# Shaping a helical minibinder against an aldehyde-activating protein

The starting design was a 94-residue helical minibinder, modelled with its third and fourth helices lying against an aldehyde-activating protein from Alphaproteobacteria.

Target sequence: MIDVLKGGCQCGTVRFEVSEPATDLYHCHCSMCRKVHGTVFATYAVCPRSGMRFIQGEDNLSAFKSSPDVTRRFCKTCGCQIAIDVAYQPDDIWFMPGILDDADHPGADQTERHIFVADKLPWLHLDEVLPRTDQA

Starting binder sequence: GISPLAREALAILQARYDNVEDEDDVAALIELLARYFEAFKDRFNDDDLTEFLRFAYKLKKKIRRRFGGSGRALIFELDDVRFAIEYHQHYHHQ

Backbone model:
Amino acid sequence: MIDVLKGGCQCGTVRFEVSEPATDLYHCHCSMCRKVHGTVFATYAVCPRSGMRFIQGEDNLSAFKSSPDVTRRFCKTCGCQIAIDVAYQPDDIWFMPGILDDADHPGADQTERHIFVADKLPWLHLDEVLPRTDQA
Amino acid sequence: GISPLAREALAILQARYDNVEDEDDVAALIELLARYFEAFKDRFNDDDLTEFLRFAYKLKKKIRRRFGGSGRALIFELDDVRFAIEYHQHYHHQ
Repeated sequence: MIDVLKGGCQCGTVRFEVSEPATDLYHCHCSMCRKVHGTVFATYAVCPRSGMRFIQGEDNLSAFKSSPDVTRRFCKTCGCQIAIDVAYQPDDIWFMPGILDDADHPGADQTERHIFVADKLPWLHLDEVLPRTDQA
Repeated sequence: GISPLAREALAILQARYDNVEDEDDVAALIELLARYFEAFKDRFNDDDLTEFLRFAYKLKKKIRRRFGGSGRALIFELDDVRFAIEYHQHYHHQ
């Protein structure tokens, strides 16, 4: 059992709690993730869907279906990416741990890795501490 | 709908899944999943790809249930396959 973690969008409209530890944590270098977040890679945590609860502003989320099975929800006021729903994994929810308050760690550090490093920007320098996979 | 090609591949995968006894069986099944995807990906439609993803998720849950922490390396290998399928699905959808 972990303490309840809290997070939200930049403008403060959307607030949520995470009450279960993440089961996966990873950094994705694929071009889709880079473009949707506007970052050099995107960091995701996955937890049981039952462990994530919106406490404010869920109705302010808009949705972008980025692929047939992936829907990305974001704050329509400030654009902050909040949660990802993956249709073939209905019991799980993705969130970006960078929007947790107080630099909280979502859990699952033993799973932390870089995926899709074949798409890594060639000018981005990474240390070699974490495992890497080319395709995923 | 699911194509006849994907339906046949999934039936073979399911039979292997039903007979998993140990981690070597899982490793072989992950490899077979990857080989079917690589061999047939350009012939698969979106529904075919989604069903391969559903199978991968089901297998991931079996690994966690049966092997716990010792199954972490298998989870990483399976996730490699799953993410590759998702990547292909994204770019073929566009």

On helix 3, the binder's Leu53, Arg54 and Tyr57 gathered around the target's Tyr88, while Lys60 and Arg64 formed salt bridges with the target's Asp24. Helix 4 ran from the target's Gln110, past Tyr26, Ile115 and Phe116, to Met32 and Pro68.

Every structure and binding outcome here was computed from predicted interfaces, and none was measured. Each design was built from and compared with the baseline, the best design up to that point.

## p.Leu53Asp/p.Arg82Lys/p.Glu86Asp

Predicted affinity was far lower, and no reliable complex emerged. The binder's Leu53, Arg82 and Glu86 had all rested against the target's Tyr88, the latter two also hydrogen bonding to it. A charge in place of leucine and shorter polar side chains may together have left that ring poorly covered.

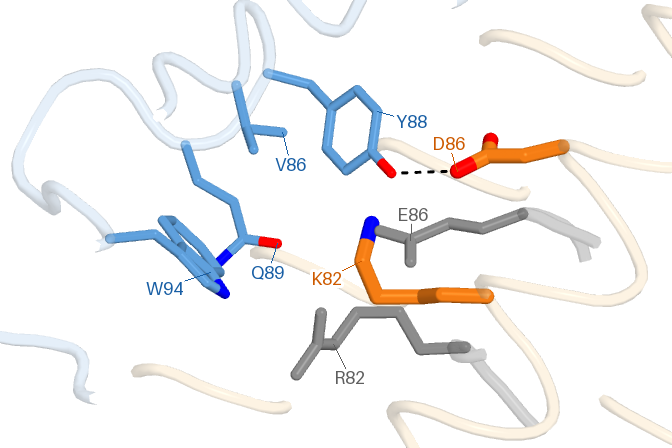
The changes p.Arg82Lys/p.Glu86Asp near the target's Tyr88 and Gln89, with old side chains gray, new ones orange and target residues blue. These views use one predicted model apiece and draw its polar contacts as dashes; the text counts only contacts that most of the models share.

## p.Phe83Ile/p.Glu86Lys

This pair was predicted to be severely damaging. The binder's Phe83 had lain against the target's Tyr26, Ile115, Phe116 and Ala136, a hydrophobic patch that isoleucine probably fills less well. The charge reversal beside the target's Tyr88 could also have contributed, and the model was too uncertain to show new contacts.

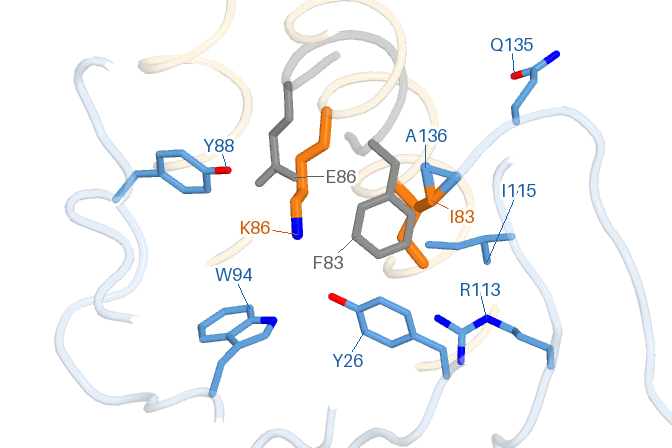
The changes p.Phe83Ile/p.Glu86Lys with the target's Tyr26, Tyr88 and Ile115.

## p.His90Glu/p.Tyr91Ala

Predicted affinity was higher, and this design became the baseline. On helix 4, His90 had touched the target's Met32 and the backbone of Ser66; Glu90 lay along Met32, Ser66 and Ser67. Ala91 gave up tyrosine's hydrogen bond to the target's Ser31. The binder's His93 gained contact with Ser66 and Ser67, and its Asp46 with Pro68, suggesting a closer fit at this end.

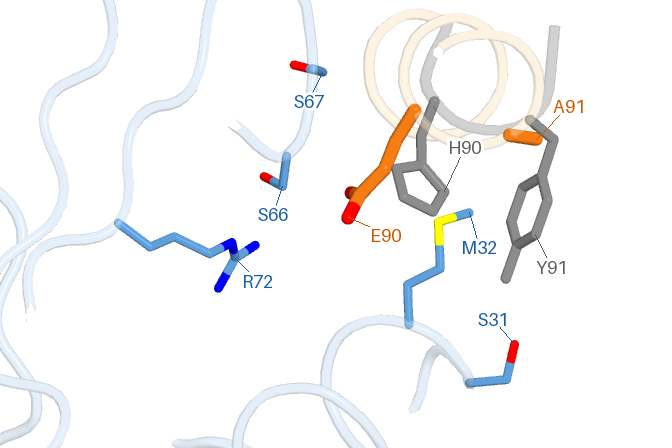
The changes p.His90Glu/p.Tyr91Ala beside the target's Ser31, Met32, Ser66 and Ser67.

## p.Arg54Glu/p.Ala84Pro/p.Ala91Asp

These changes sharply lowered predicted affinity and left the binder's placement uncertain. Its Arg54 had leaned on the target's Tyr88, whereas both alanines had only grazed the target. Proline lacks the backbone hydrogen a helix needs and may have distorted helix 4, although the added negative charges could also have mattered.

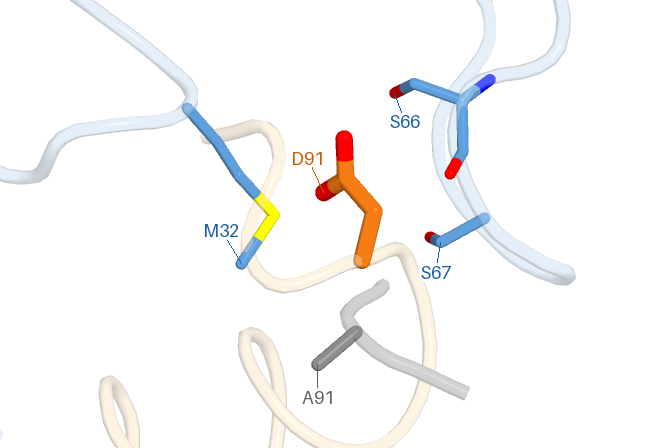
The change p.Ala91Asp, laid onto the earlier design's pose, near the target's Met32, Ser66 and Ser67.

## p.Leu53Tyr/p.Tyr57Leu

Exchanging these residues was predicted to be highly damaging, with no dependable binding mode. The binder's Leu53 had contacted the target's Tyr88, and its Tyr57 had touched Gln89 and hydrogen bonded to Asp92. Leucine cannot make that bond, and tyrosine may have been too bulky at 53.

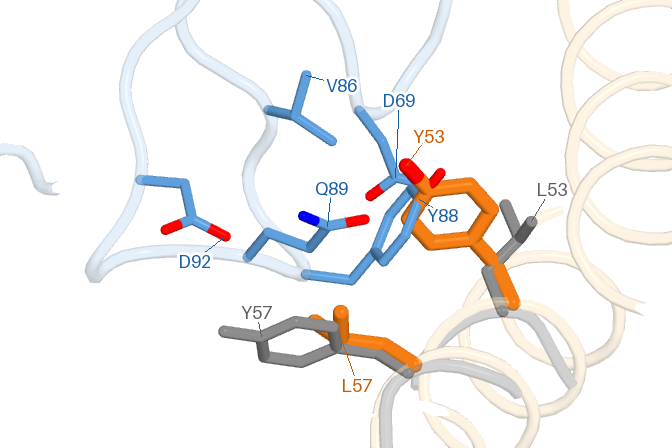
The changes p.Leu53Tyr/p.Tyr57Leu, placed on the earlier pose, with the target's Tyr88, Gln89 and Asp92.

## p.Thr50Glu/p.Tyr57His

Predicted affinity fell steeply, and the complex could not be modelled with confidence. The binder's Thr50 had hydrogen bonded to the target's Asp69, so glutamate plausibly introduced repulsion there. Histidine at 57, being shorter than tyrosine, may also have fallen short of the target's Asp92.

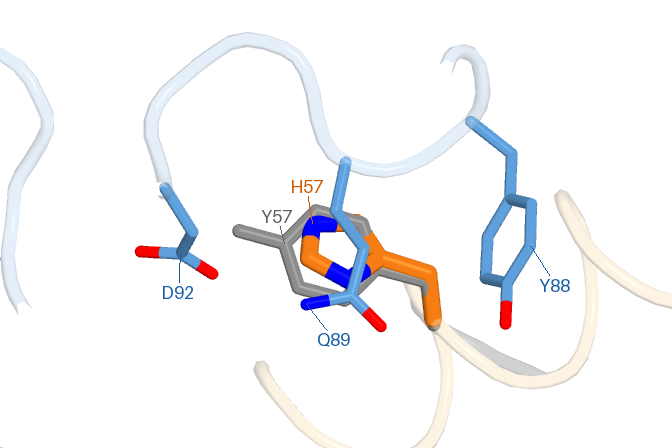
The change p.Tyr57His, overlaid on the earlier pose, near the target's Tyr88, Gln89 and Asp92.

## p.Arg82His/p.Glu86Asp

This design had lower predicted affinity. Both new helix 4 residues still hydrogen bonded to the target's Tyr88, and His82 still lay against it, but Asp86 lost glutamate's packing. Farther away, the binder's Arg64 lost its salt bridge to the target's Asp24. The shorter side chains may have shifted how the binder sat.

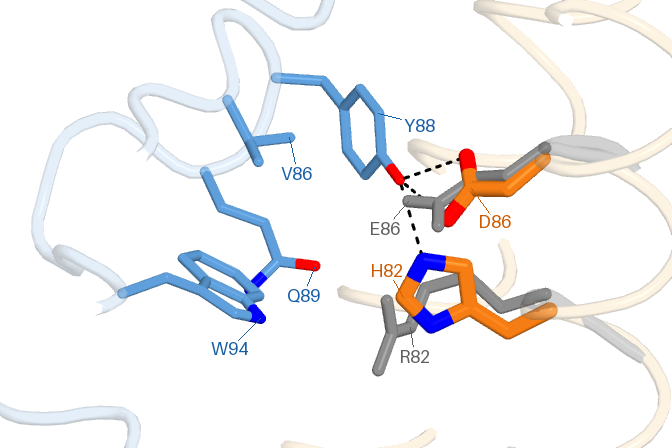
The changes p.Arg82His/p.Glu86Asp around the target's Tyr88 and Gln89.

## p.Arg54Ala/p.Arg72Gln/p.Asp79Asn

A large loss of affinity was predicted, and no trustworthy pose remained. The binder's Arg54 and Arg72 had contacted the target's Tyr88 and Gln110, respectively. Its Asp79 had formed a salt bridge with the target's Arg113 while lying near the like-charged Asp24. Neutral asparagine would ease that repulsion but forfeit the bridge, and alanine would offer Tyr88 little surface.

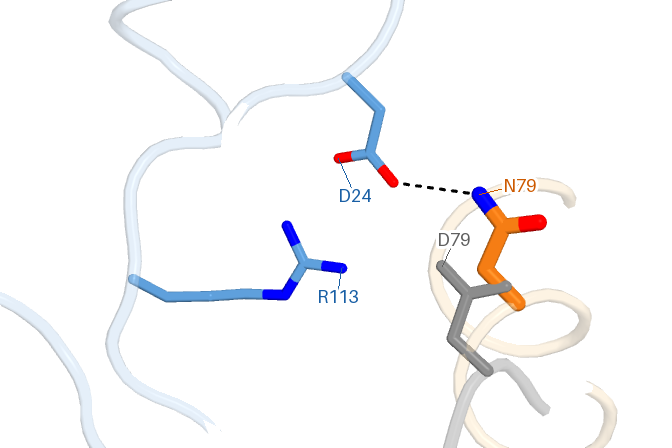
The change p.Asp79Asn with the target's Asp24 and Arg113.

## p.Arg64Glu/p.Phe76Tyr/p.Asp80Phe

The combination was predicted to be damaging. The binder's Tyr76 gained a hydrogen bond to the backbone of the target's Gln110, while Phe80 traded a hydrogen bond to Thr133 for broader packing that included Ala136. However, Glu64 made no lasting contact, and both its former salt bridge and that of the binder's Lys60 to the target's Asp24 disappeared. Those losses may have outweighed the gains.

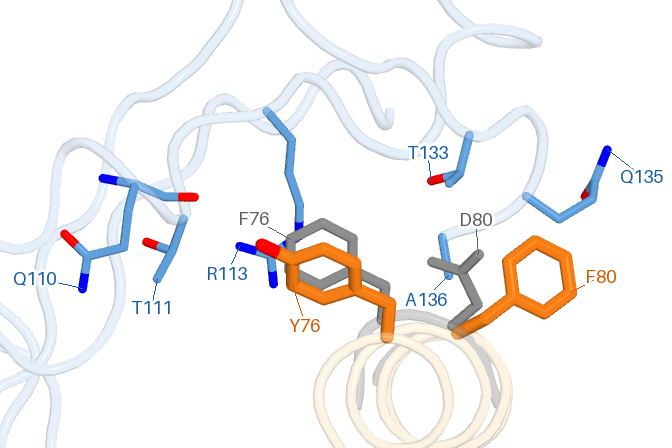
The changes p.Phe76Tyr/p.Asp80Phe near the target's Gln110, Arg113, Thr133 and Ala136.

## p.Ala84Arg/p.Glu90His/p.His93Asn

Predicted affinity was lower. The binder's Arg84 reached the target's Gln135, but His90 kept only Met32 and Asn93 only Pro68. Both thus let go of the target's Ser66 and Ser67, consistent with those serines being useful partners for the end of helix 4.

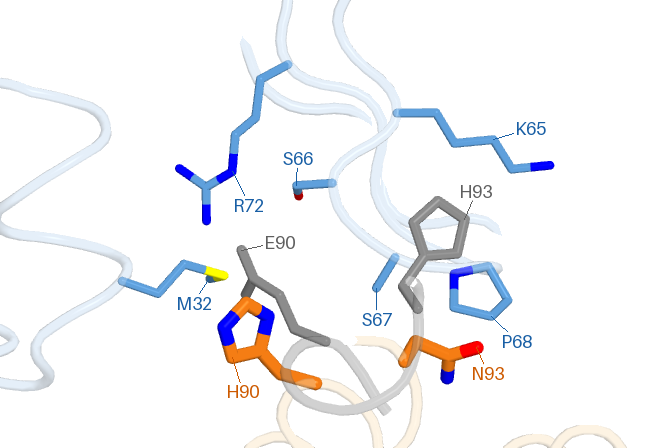
The changes p.Glu90His/p.His93Asn beside the target's Met32, Ser66, Ser67 and Pro68.

## p.Asp46Val/p.Arg54Val/p.Tyr57His

These helix 3 changes reduced predicted affinity. The binder's Val46 kept contact with the target's Pro68, but Val54 scarcely reached Tyr88, and His57 touched Gln89 without bonding to Asp92. The binder's Arg64 also lost its salt bridge. Smaller residues at 54 and 57 probably loosened the fit against this target loop.

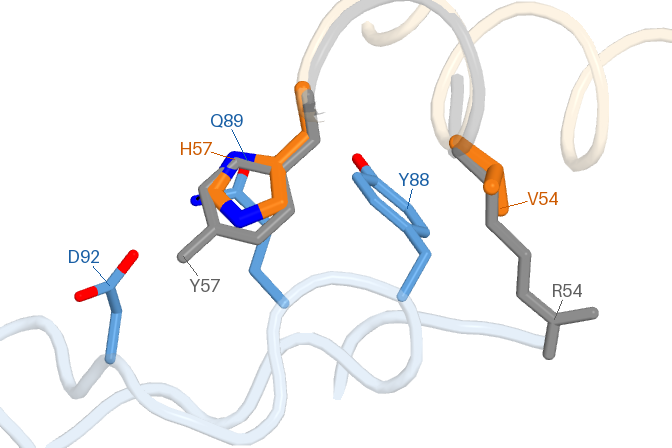
The changes p.Arg54Val/p.Tyr57His facing the target's Tyr88, Gln89 and Asp92.

## p.Arg54Lys/p.Tyr87Trp

Although conservative, this pair was predicted to be damaging. The binder's Trp87 met the target's Cys30, Met32 and Phe116, as tyrosine had. Lys54 only brushed the target's Tyr88, and the binder's Arg82 lost hold of that ring too. Arginine's flat guanidinium group may have mattered more at 54 than its charge, though tryptophan could share the blame.

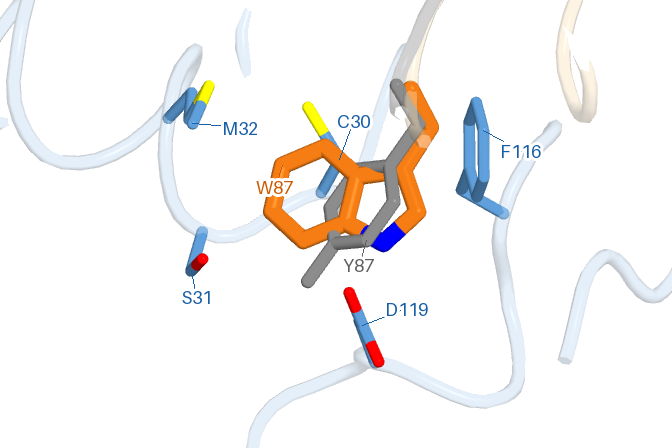
The change p.Tyr87Trp against the target's Cys30, Met32 and Phe116.

## p.Leu53Met/p.Phe83Ser/p.Glu90Leu

Predicted affinity dropped greatly, with no well-defined complex. Small, polar serine at binder position 83 would leave the target's Tyr26, Ile115 and Phe116 largely uncovered. The other changes altered the binder's partners for the target's Tyr88 and for Ser66 and Ser67, so the loss could not be assigned to serine alone.

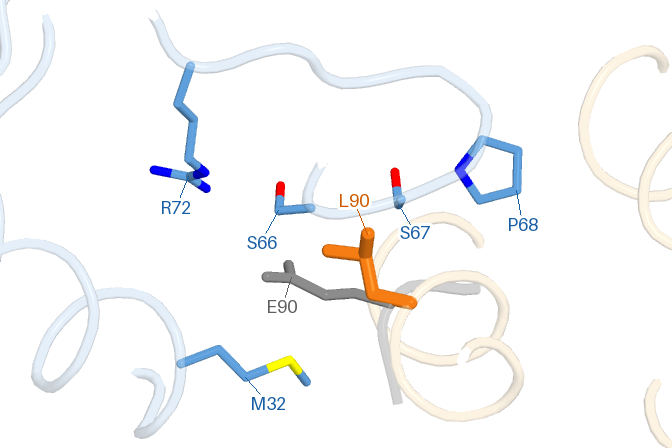
The change p.Glu90Leu, set on the earlier pose, with the target's Met32, Ser66 and Ser67.

## p.Tyr57Thr/p.Val81Leu

This design was predicted to bind much more weakly, and its pose was unresolved. The binder's Val81 had hardly met the target's Gln135, whereas Tyr57 had engaged Gln89 and Asp92. Short, branched threonine seemed the likelier cause, although leucine might have disturbed the binder's own packing.

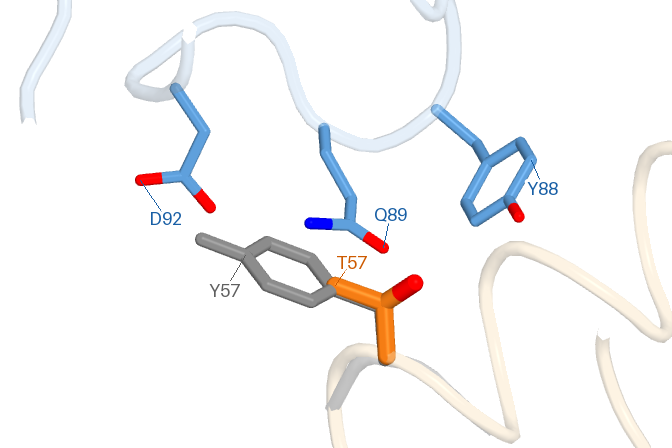
The change p.Tyr57Thr, superimposed on the earlier pose, near the target's Tyr88, Gln89 and Asp92.

## p.Thr50Ser/p.Arg72Leu/p.Glu90Met

These changes were predicted to be tolerated, leaving affinity about level, and the baseline stayed. The binder's Ser50 preserved the hydrogen bond to the target's Asp69, and Met90 covered Met32, Ser66 and Ser67 as glutamate had. Leu72 largely lost arginine's contact with the target's Gln110. A long, unbranched side chain may matter more than charge at 90.

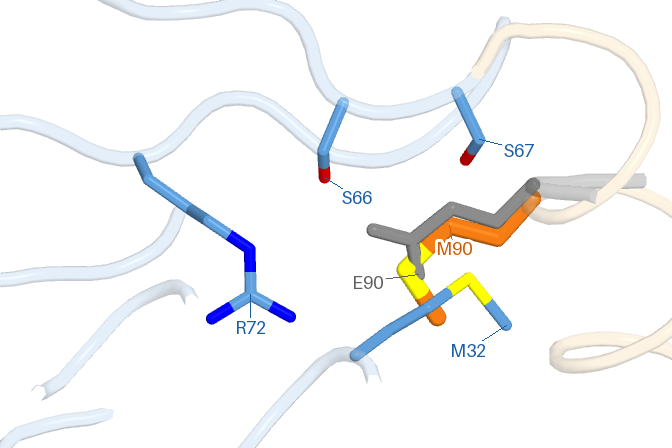
The change p.Glu90Met alongside the target's Met32, Ser66 and Ser67.

## p.Arg54Tyr/p.Glu77Val/p.Gln89Phe

This set was predicted to be advantageous and became the baseline. The binder's Tyr54 took over arginine's contact with the target's Tyr88. Its Phe89 stayed against the target's Pro68 but gave up glutamine's hydrogen bond to Asp69, and position 77 made no persistent target contact before or after. Aromatic rings pack well against tyrosine and proline, which may explain the gain, even though the binder's Tyr57 lost its bond to the target's Asp92.

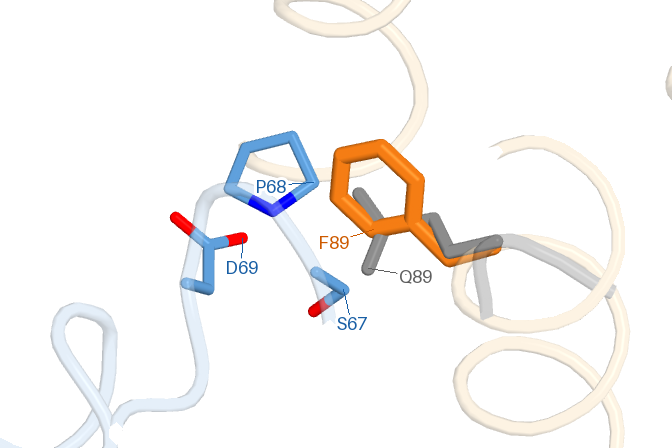
The change p.Gln89Phe next to the target's Ser67, Pro68 and Asp69.

## p.Lys60Ala/p.Arg64Pro

Predicted affinity was much lower, and the binder found no convincing position. Its Lys60 and Arg64 had both formed salt bridges with the target's Asp24, and Arg64 had also bonded to the backbone of Thr23. Neither replacement can supply those interactions, and proline may additionally have disrupted helix 3.

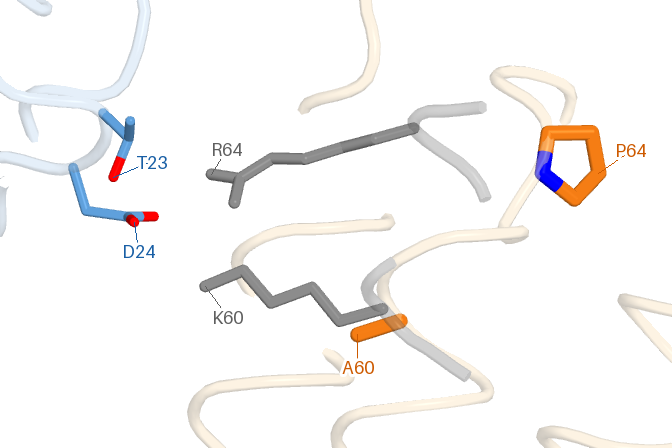
The changes p.Lys60Ala/p.Arg64Pro, laid over the earlier pose, by the target's Thr23 and Asp24.

## p.Thr50Ser/p.Glu86Ala

Predicted affinity rose, making this the new baseline. The binder's Ser50 kept the hydrogen bond to the target's Asp69, while Ala86 surrendered glutamate's bond and most of its contact with Tyr88. Elsewhere, the binder's Lys61 gained a salt bridge to the target's Asp91, its Arg82 bonded to Gln89, and its Tyr57 packed against Asp92. Smaller side chains may have let that target loop settle closer.

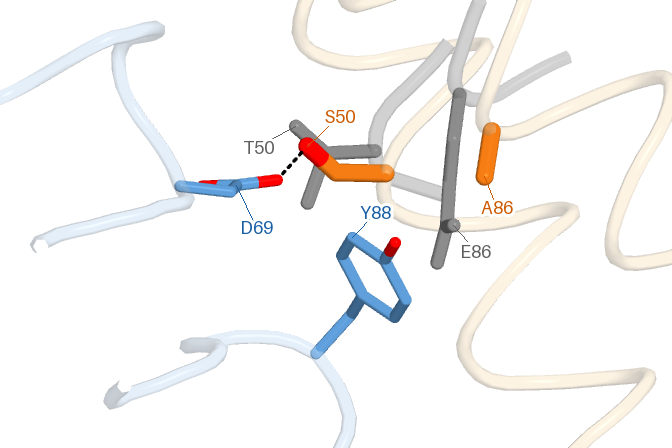
The changes p.Thr50Ser/p.Glu86Ala with the target's Asp69 and Tyr88.

## p.Ser50His/p.Leu53Met

This pair was predicted to be strongly damaging. Yet the binder's His50 still hydrogen bonded to the target's Asp69, now packing against it too, and Met53 still touched Tyr88. Local contacts therefore did not explain the loss. On helix 4, Asp80 and Phe83 lost the target's Gln135, and Glu90 lost a hydrogen bond to Ser66, perhaps reflecting a shift of the whole binder.

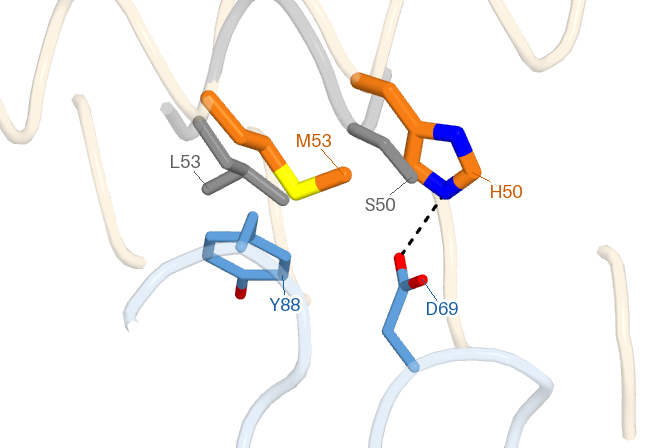
The changes p.Ser50His/p.Leu53Met beside the target's Asp69 and Tyr88.

## The resulting design

The best design carried p.Thr50Ser/p.Arg54Tyr/p.Glu77Val/p.Glu86Ala/p.Gln89Phe/p.His90Glu/p.Tyr91Ala. Its predicted affinity was far higher than that of the starting design, and its interface was modelled with confidence.

Final binder sequence: GISPLAREALAILQARYDNVEDEDDVAALIELLARYFEAFKDRFNDDDLSEFLYFAYKLKKKIRRRFGGSGRALIFVLDDVRFAIAYHFEAHHQ

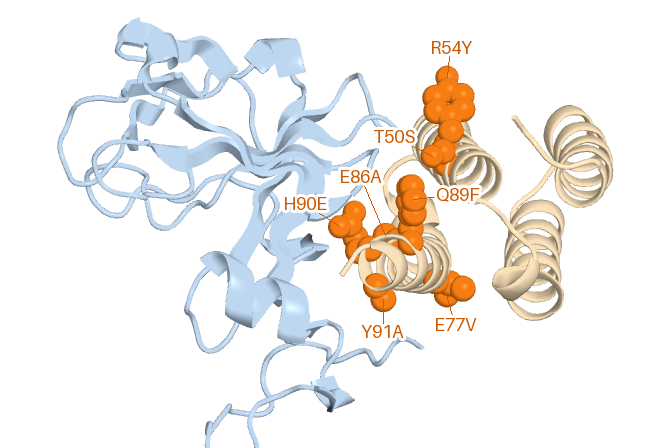
The whole final complex, with the target pale blue, the binder pale orange and side chains that differ from the start as orange spheres.

## What this target wants from a binder

Because changes always came in groups, the preferences at individual positions were inferences. On helix 3, the predictions favored a small hydroxyl residue at 50 for the target's Asp69, and leucine at 53 and tyrosine at 54 for its Tyr88. They also favored tyrosine at 57 along the target's Gln89, Pro90 and Asp92. Positive side chains at 60 and 64 suited the target's Asp24, and one at 61 suited its Asp91.

On helix 4, the favored arrangement put phenylalanine at 83 on the target's Tyr26, Ile115 and Phe116, tyrosine at 87 on Cys30, Met32 and Phe116, and phenylalanine at 89 on Pro68. It retained the binder's Phe76 and Asp79 by the target's Arg113, Asp80 by Thr133, and Arg82 by Gln89. Glutamate or methionine at 90, with histidine at 93, fitted beside the target's Ser66 and Ser67, while alanine sufficed at 86 and 91.

The predictions argued against replacing the binder's Leu53, Tyr57 or Phe83, putting glutamate or histidine at 50, or using a nonaromatic replacement for arginine at 54. They also disfavored removing the positive charges facing the target's Asp24 and placing proline in either binding helix.